Target, a glutaredoxin family protein from a Spirochaetaceae bacterium: MPHQPESQDSLRYTDVNGSNNSNNVTVFALQRCGPCRDAKAFLDAHDVAYRYITVDWQLPDTRHAIKQRLEQAHGTRPIYPAIEVNGTLHFGFDAEQWTRLLDLGNGP

Starting nanobody: QVQLVESGGGLVQPRGSLRLSCAASGFKGIIFLMSWYRQAPGKEREMVSTILSDGTILNYSDSVKGRFTISRDNAKNTVYLHMNSLKPEDTAVYYCNALYGKYAPWGQGTQVTVSS

Predicted complex (target, then binder):
């Protein structure tokens, strides 16, 4: 019987349910990050389903690996939040861009 | 539709070696996290090893450390488990699992049997 592995020691995350669930969405954030809070509020207001990963809360090796992956994708130091939509990373919160990425209508 | 297919299992003698493969299809881009698990008859499924998209190895279970190596080929969207110094207690069905956004699909498993 397969089941989703959940490991607080390997990778910590929070799953947020939502009716807008046609995309695979993961958000990489920092604990003390204004734009990250804005992005979360945006996703919640649009009822988007997503996984939220606070990079600060990870064990050192996991935190390092996430930061390296984000840096390699960005080409320079990552800008938080980063959003992964269907396997493609985008950096920085921009409501207009995220509306297009997630195929959302106009709104809060 | 996302799909994982394990292969490479078989019957092997003690101290032998095997390479398991897990081919992923239907995924867009690079899968962030891929893991190997195993389940012996009558036992709980246990984690063997986890590898991230940049090749960083997150962990090995103590029972396989030093003997097994996880690796991946992002161009083929495939993860491998190189198993050396195999022991009868390594006998299990080996499963791969991926974390891709909210999806965490499993493969069908591949049987590894280490004789006597």
């Amino acid at each position: 019987m397969p089941h989703q592995p959940e490991s607080q020691d390997s990778l910590r995350y929070t799953d947020v349910n939502g009716s807008n669930n046609s995309n695979n969405v993961t958000v990489f954030a920092l604990q003390r990050c204004g734009p990250c809070r804005d992005a979360k509020a945006f996703l919640d207001a649009h009822d988007v389903a997503y996984r939220y990963i606070t990079v600060d809360w990870q064990l050192p090796d996991t935190r390092h690996a996430i930061k390296q992956r984000l840096e390699q994708a960005h080409g320079t130091r990552p800008i938080y939040p980063a959003i992964e939509v269907n396997g493609t990373l985008h950096f920085g919160f921009d409501a207009e861009q995220w509306t297009r990425l997630l195929d959302l209508g106009n709104g809060p | 539709q996302v799909q994982l297919v394990e292969s490479g299992g078989g019957l092997v003698q003690p101290r032998g070696s095997l390479r398991l493969s897990c081919a992923a299809s239907g995924f867009k881009g690079i899968i962030f996290l891929m893991s190997w698990y195993r389940q012996a008859p009558g036992k709980e499924r246990e984690m063997v090893s986890t590898i991230l998209s940049d090749g960083t190895i997150l962990n090995y279970s103590d029972s396989v450390k030093g003997r097994f190596t996880i690796s991946r080929d992002n161009a083929k969207n495939t993860v491998y488990l190189h198993m050396n110094s195999l022991k009868p207690e390594d006998t299990a069905v080996y499963y791969c699992n991926a974390l891709y956004g909210k999806y965490a699909p499993w493969g069908q498993g591949t049987q590894v049997t280490v004789s006597s």

The site spanned the target's N-terminal loop, strands carrying Thr26, Phe28 and Arg51, and a helix running through Asp61, Ala65 and Arg69. Every structure and outcome here was computed by a model, and real binding may differ. Numbering is sequential along each chain, and all mutations were in the nanobody.

## Design 1

Lys102→Arg + Ala104→Ser changed CDR3. Neither original residue had assignable contacts, since the starting nanobody could not be placed reliably. The pair was predicted to improve binding and became the incumbent, the running best.

Arg102 hydrogen-bonded to the backbone of target Asn21 and Asn23 and lay against Ala49, Tyr50 and Arg51, while its own backbone bonded to Asn24, Thr26 and Arg51. Ser104 also bonded to target Arg51. Either mutation could have helped anchor the loop.

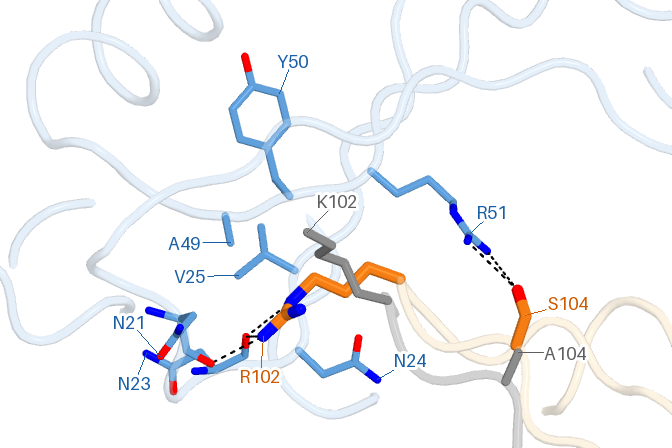
Lys102→Arg + Ala104→Ser near target Asn21, Asn23 and Arg51, with old side chains gray, new ones orange and target residues blue. Here and below, any dashes link polar atoms that lie close in one sampled model; the description keeps to bonds found in a majority of the models.

## Design 2

Thr56→Arg + Gly101→Asp altered a CDR2 contact with target Asp61 and a CDR3 residue whose backbone bonded to target Thr26 and Arg51. This design was far less likely to bind, by the model. No dependable pose remained, despite the potential for an Arg56 salt bridge, and either mutation could have been responsible.

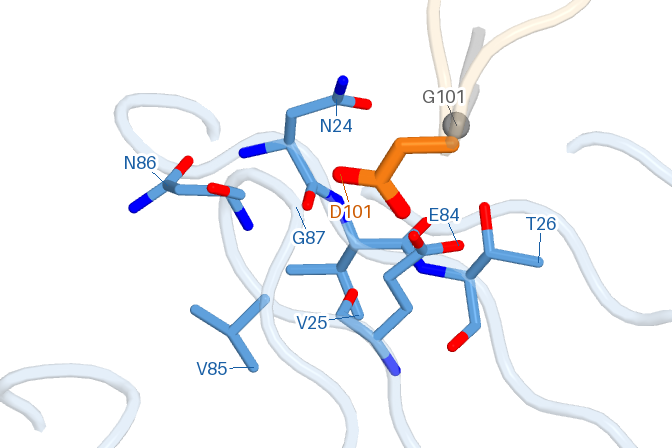
Gly101→Asp laid onto the earlier pose, near target Thr26 and Glu84.

## Design 3

Thr56→Gln changed the residue against target Asp61 on its own. It badly underperformed in silico, with no reliable placement. Threonine's compact, branched shape may have suited this spot better than a long, flexible side chain.

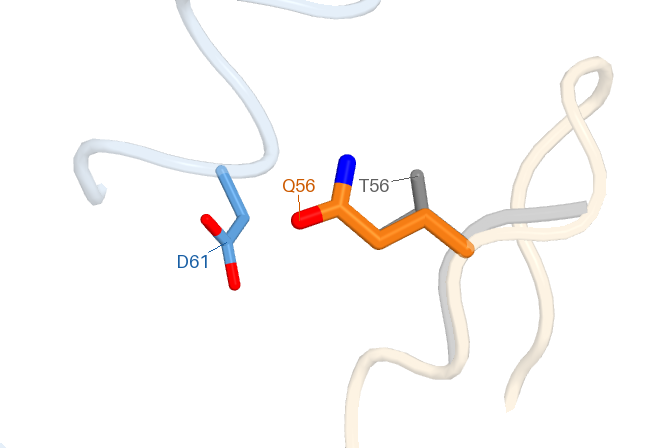
Thr56→Gln laid onto the earlier pose, beside target Asp61.

## Design 4

Thr50→Ile + Arg102→Tyr replaced a CDR2 residue hydrogen-bonded to target Ser10 and the arginine bonded to target Asn21 and Asn23. The pair was predicted to impair binding, and the pose became uncertain. Both mutations removed hydrogen-bonding groups, so either loss might have mattered.

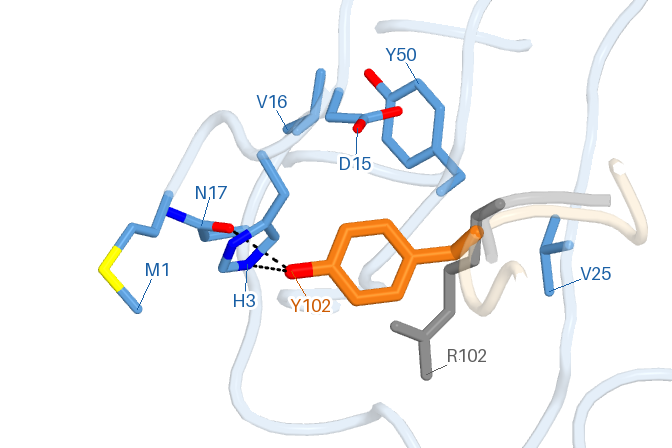
Arg102→Tyr near target Asp15, Asn17 and Tyr50.

## Design 5

Gly101→Tyr put a ring where the CDR3 backbone bonded to target Thr26 and Arg51. By the model, binding became much less likely, with no trustworthy pose. As with aspartate, a side chain here may have obstructed the close approach that glycine allowed.

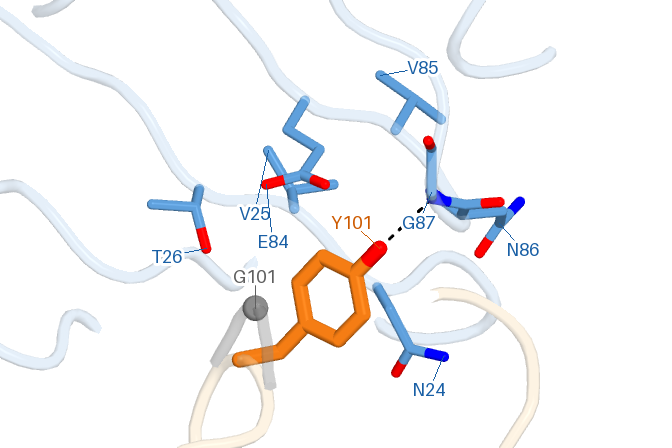
Gly101→Tyr near target Thr26, Glu84 and Asn86.

## Design 6

Leu99→Arg put a charge on the CDR3 residue touching target Leu11. The design underperformed in silico.

Arg99 formed a salt bridge with target Asp9 and touched Leu11 and Tyr13, but sat close to the positive Arg51. The nanobody also gained contacts at the target's N-terminus, while its Thr56 left target Asp61. Repulsion and a charge in a greasy spot plausibly outweighed the gains.

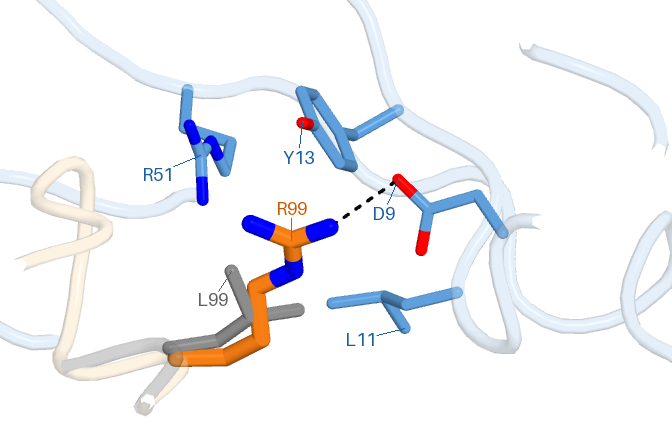
Leu99→Arg among target Asp9, Leu11, Tyr13 and Arg51.

## Design 7

Arg102→Gly removed the side chain lying along target Ala49, Tyr50 and Arg51. This was predicted to impair binding severely, and the model found no convincing pose. Glycine could still offer backbone hydrogen bonds, so the arginine side chain itself appeared important.

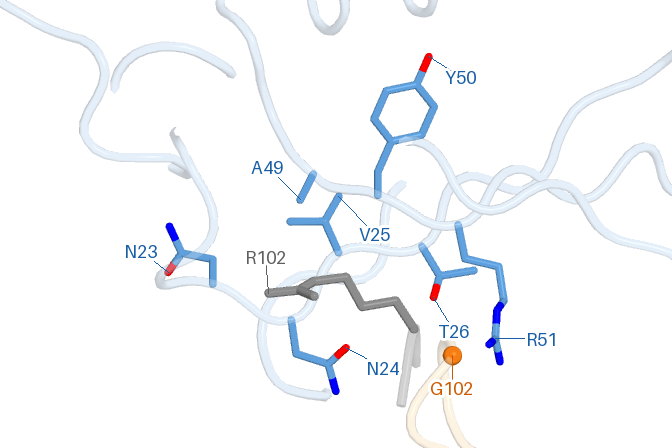
Arg102→Gly laid onto the earlier pose, near target Asn24, Tyr50 and Arg51.

## Design 8

Leu33→Asn + Arg102→Trp changed a CDR1 contact with target Ser10 and the arginine beside target Tyr50. The pair fell far short of the incumbent in silico and lacked a reliable pose. Bulk was perhaps no substitute for arginine's reach and hydrogen bonding, though Asn33 could have shared the blame.

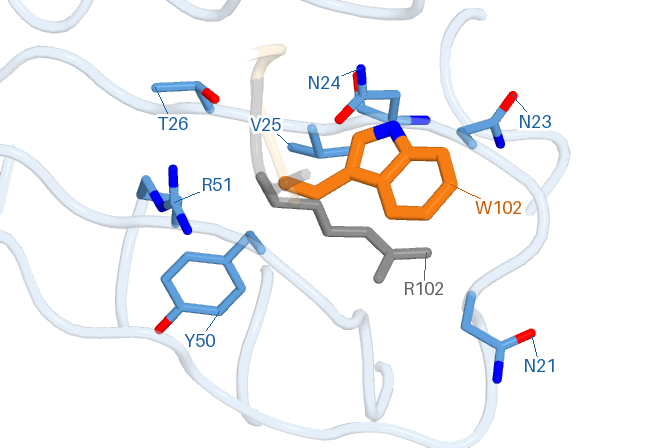
Arg102→Trp laid onto the earlier pose, near target Asn21, Tyr50 and Arg51.

## Design 9

Asp54→Tyr enlarged a CDR2 residue that only grazed target Ala65 and Gln68. It was much less likely to bind, by the model, and could not be placed with confidence. Such faint contacts did not explain the drop, although losing a negative charge near target Arg69 may have contributed.

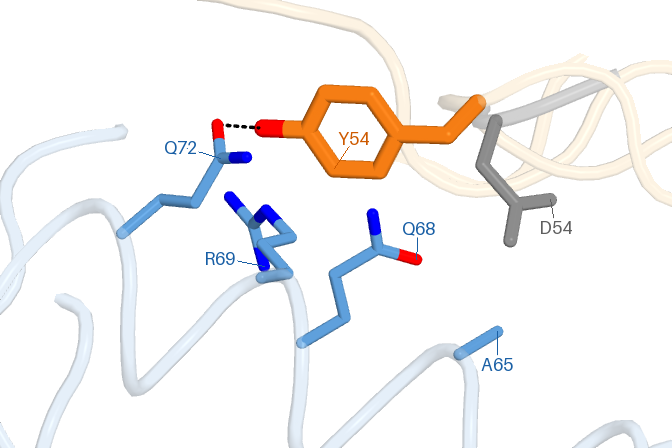
Asp54→Tyr beside target Ala65, Gln68, Arg69 and Gln72.

## Design 10

Ile30→Thr + Ser53→Asp changed a CDR1 residue brushing target Arg69 and a CDR2 residue with no consistent contact. The pair outperformed the incumbent in silico and replaced it.

Asp53 formed a salt bridge with target Arg69, while Thr30 had no stable partner. The pose shifted: nanobody Leu99 reached target Tyr13, Phe32 left Thr62 and Ala65, and Leu33 left Ser10. The charge pairing was a plausible cause, but was never tested alone.

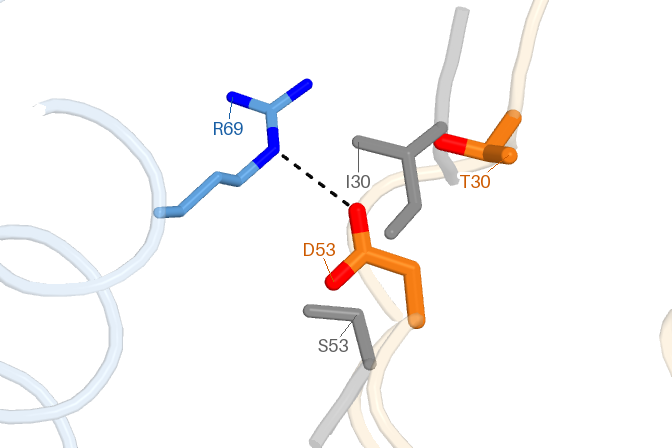
Ile30→Thr + Ser53→Asp near target Arg69.

## Design 11

Leu52→Phe + Leu58→Glu replaced CDR2 leucines resting on target Ala65 and Thr62, respectively. Together they were predicted to impair binding sharply, leaving no credible pose. The ring may have crowded the helix, or the glutamate may have been repelled by target Asp61.

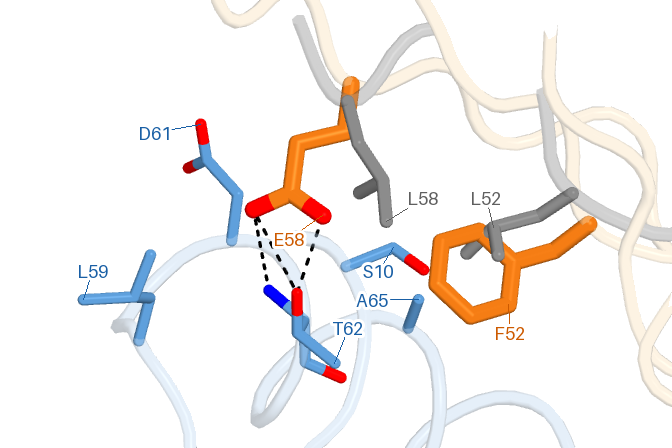
Leu52→Phe + Leu58→Glu near target Asp61, Thr62 and Ala65.

## Design 12

Tyr100→Gly stripped the ring from a CDR3 residue whose backbone bonded to target Asn24. The model rated this design less likely to bind.

Gly100 only skimmed target Thr26 and Arg51. In a shifted pose, CDR1 gained contacts with target Leu70, Glu84 and Asn86, but nanobody Arg102 lost its backbone bonds to Asn24 and Arg51, and Leu99 left Tyr13. Tyrosine had probably helped hold CDR3 in shape.

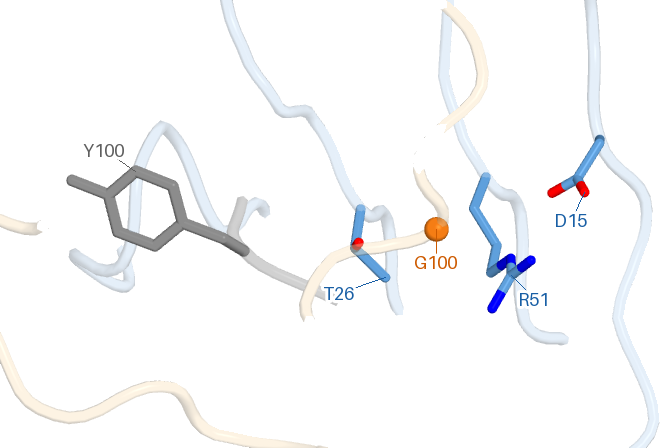
Tyr100→Gly near target Asp15, Thr26 and Arg51, with the old binder laid onto the new pose.

## Design 13

Lys28→Phe + Tyr103→Phe altered a CDR1 residue glancing off target Asn86 and a CDR3 ring against target Asn24. Predicted binding was essentially unchanged, so the incumbent stayed.

Both phenylalanines kept those contacts, while nanobody Asn59 gained a bond to target Ser10 and Arg102 touched Asn21. Neither the lysine's charge nor the tyrosine's hydroxyl seemed essential.

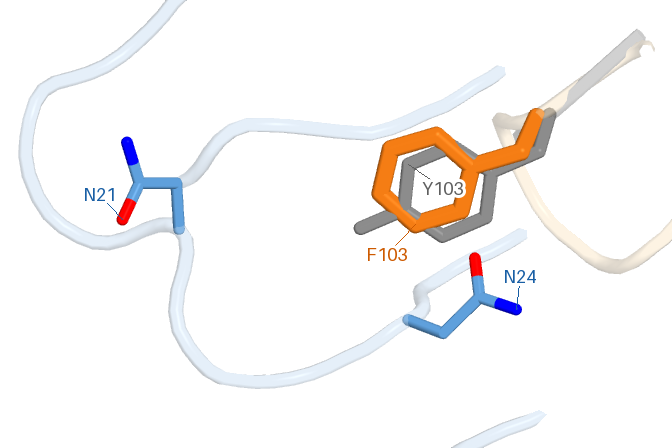
Tyr103→Phe beside target Asn21 and Asn24.

## Design 14

Phe32→Tyr + Tyr103→Phe added a hydroxyl to the CDR1 ring touching target Leu11 and Arg69, and removed one beside target Asn24. The design underperformed heavily in silico, with no dependable pose. Since Phe103 had been tolerated in the previous design, suspicion fell on Tyr32, whose hydroxyl may have fitted poorly among nonpolar neighbors.

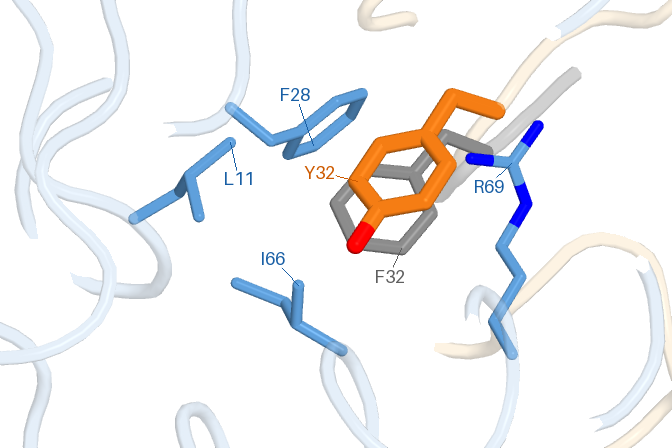
Phe32→Tyr among target Leu11, Phe28, Ile66 and Arg69.

## Design 15

Leu58→Ile moved the branch point of the CDR2 side chain touching target Thr62. This was predicted to improve binding greatly, and it became the incumbent.

Ile58 contacted target Asp61, Thr62 and Ala65. Nanobody Phe32 also reached target Leu89 and the Gly101 backbone bonded to Glu84, though Leu99 left Tyr13. Isoleucine's shape presumably fitted the helix surface better.

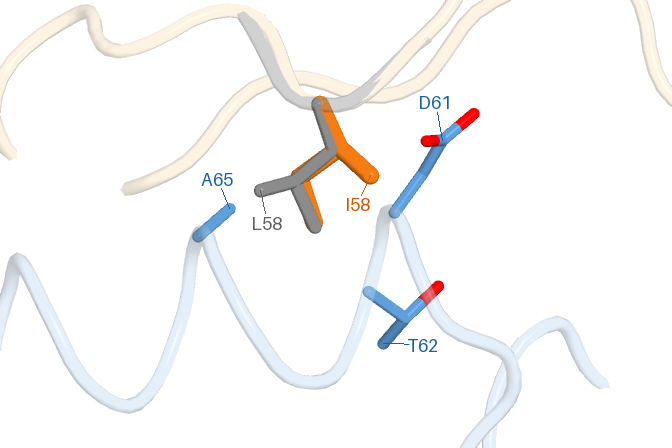
Leu58→Ile against target Asp61, Thr62 and Ala65, with the old binder laid onto the new pose.

## Design 16

Thr56→Ser took a methyl group from a residue now in marginal contact with target Ala65. By the model, the design was far less likely to bind.

Ser56 had no persistent contact. Nanobody Phe32, Leu33 and Ile58 lost target Leu89, Leu11 and Asp61, respectively, while CDR3 picked up Gln8 and Tyr13. With longer and shorter replacements both faring badly, threonine's branch may have been supporting the CDR2 conformation.

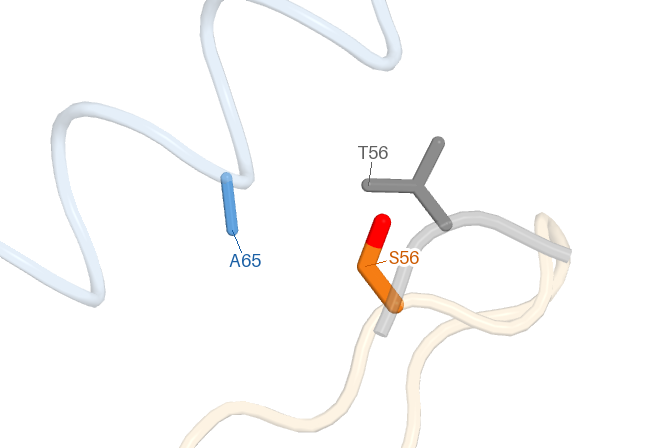
Thr56→Ser near target Ala65.

## Design 17

Tyr103→Gly removed the CDR3 ring lying against target Asn24. The design outperformed the incumbent in silico and took its place.

The Gly103 backbone bonded to target Asp15. Nanobody Phe32 gained target Leu70, Ser35 bonded to Ser10 and Tyr37 met Asp9, although Tyr100 and Gly101 gave up backbone bonds to Asn24, Arg51 and Glu84. Dropping the ring, which phenylalanine had retained, probably let the loop settle differently.

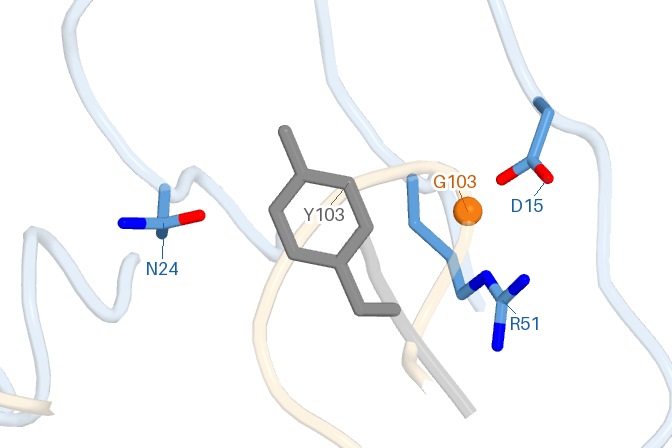
Tyr103→Gly near target Asp15, Asn24 and Arg51.

## Design 18

Phe32→Met + Ser104→Glu replaced the ring nestled among target Phe28, Ile66, Arg69, Leu70 and Leu89, and a serine just touching target Arg51. The pair was predicted to impair binding markedly, and no reliable pose survived. Methionine may have filled the pocket poorly, but Glu104 could not be ruled out.

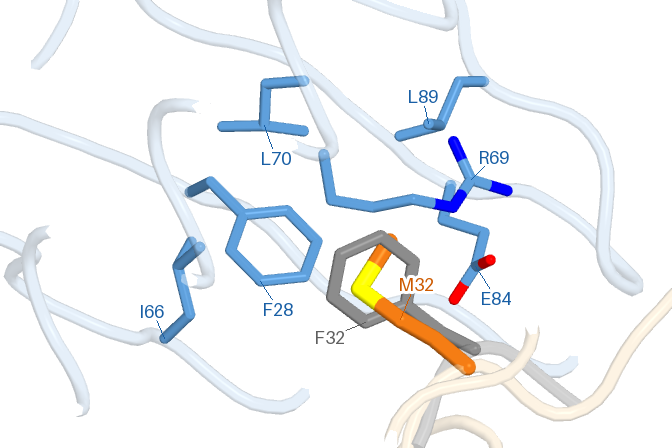
Phe32→Met among target Phe28, Ile66, Arg69, Leu70 and Leu89.

## The resulting nanobody

Design 17 was the best overall: QVQLVESGGGLVQPRGSLRLSCAASGFKGTIFLMSWYRQAPGKEREMVSTILDDGTIINYSDSVKGRFTISRDNAKNTVYLHMNSLKPEDTAVYYCNALYGRGSPWGQGTQVTVSS

It carried Ile30→Thr + Ser53→Asp + Leu58→Ile + Lys102→Arg + Tyr103→Gly + Ala104→Ser. By the model, it was far more likely to bind than the start, and its interface was predicted with confidence.

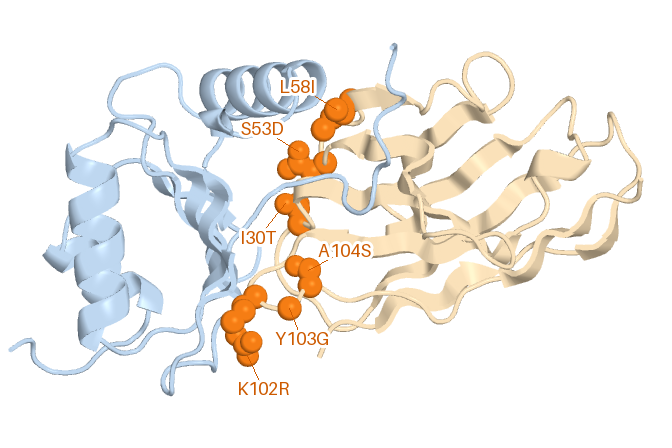
The final complex, with the target pale blue, the binder pale orange and side chains differing from the start as orange spheres.

The predictions favored hydrophobic nanobody residues at the center: Phe32 in the pocket around target Phe28, Ile66, Leu70 and Leu89, and Leu99 against target Leu11, Thr26, Phe28 and Ile53. Along the target helix, they favored compact, branched Thr56 and Ile58, with Leu52 on target Ala65 and acidic Asp53 and Asp54 beside target Arg69.

In CDR3, the model preferred a ring at 100, glycines at 101 and 103 bonding through their backbones to target Thr26 and Asp15, and the long, polar Arg102, which ended up along target Tyr50 and bonded to Asn17. At the edges, nanobody Ser35 and Tyr37 hydrogen-bonded to target Ser10, and Thr30 to Gly87.

The predictions argued against a side chain at nanobody position 101, a positive charge at 99, glycine at 100, a bulky ring at 54, and replacing Thr56 or Arg102. They also disfavored changing Phe32, though that evidence came only from paired mutations.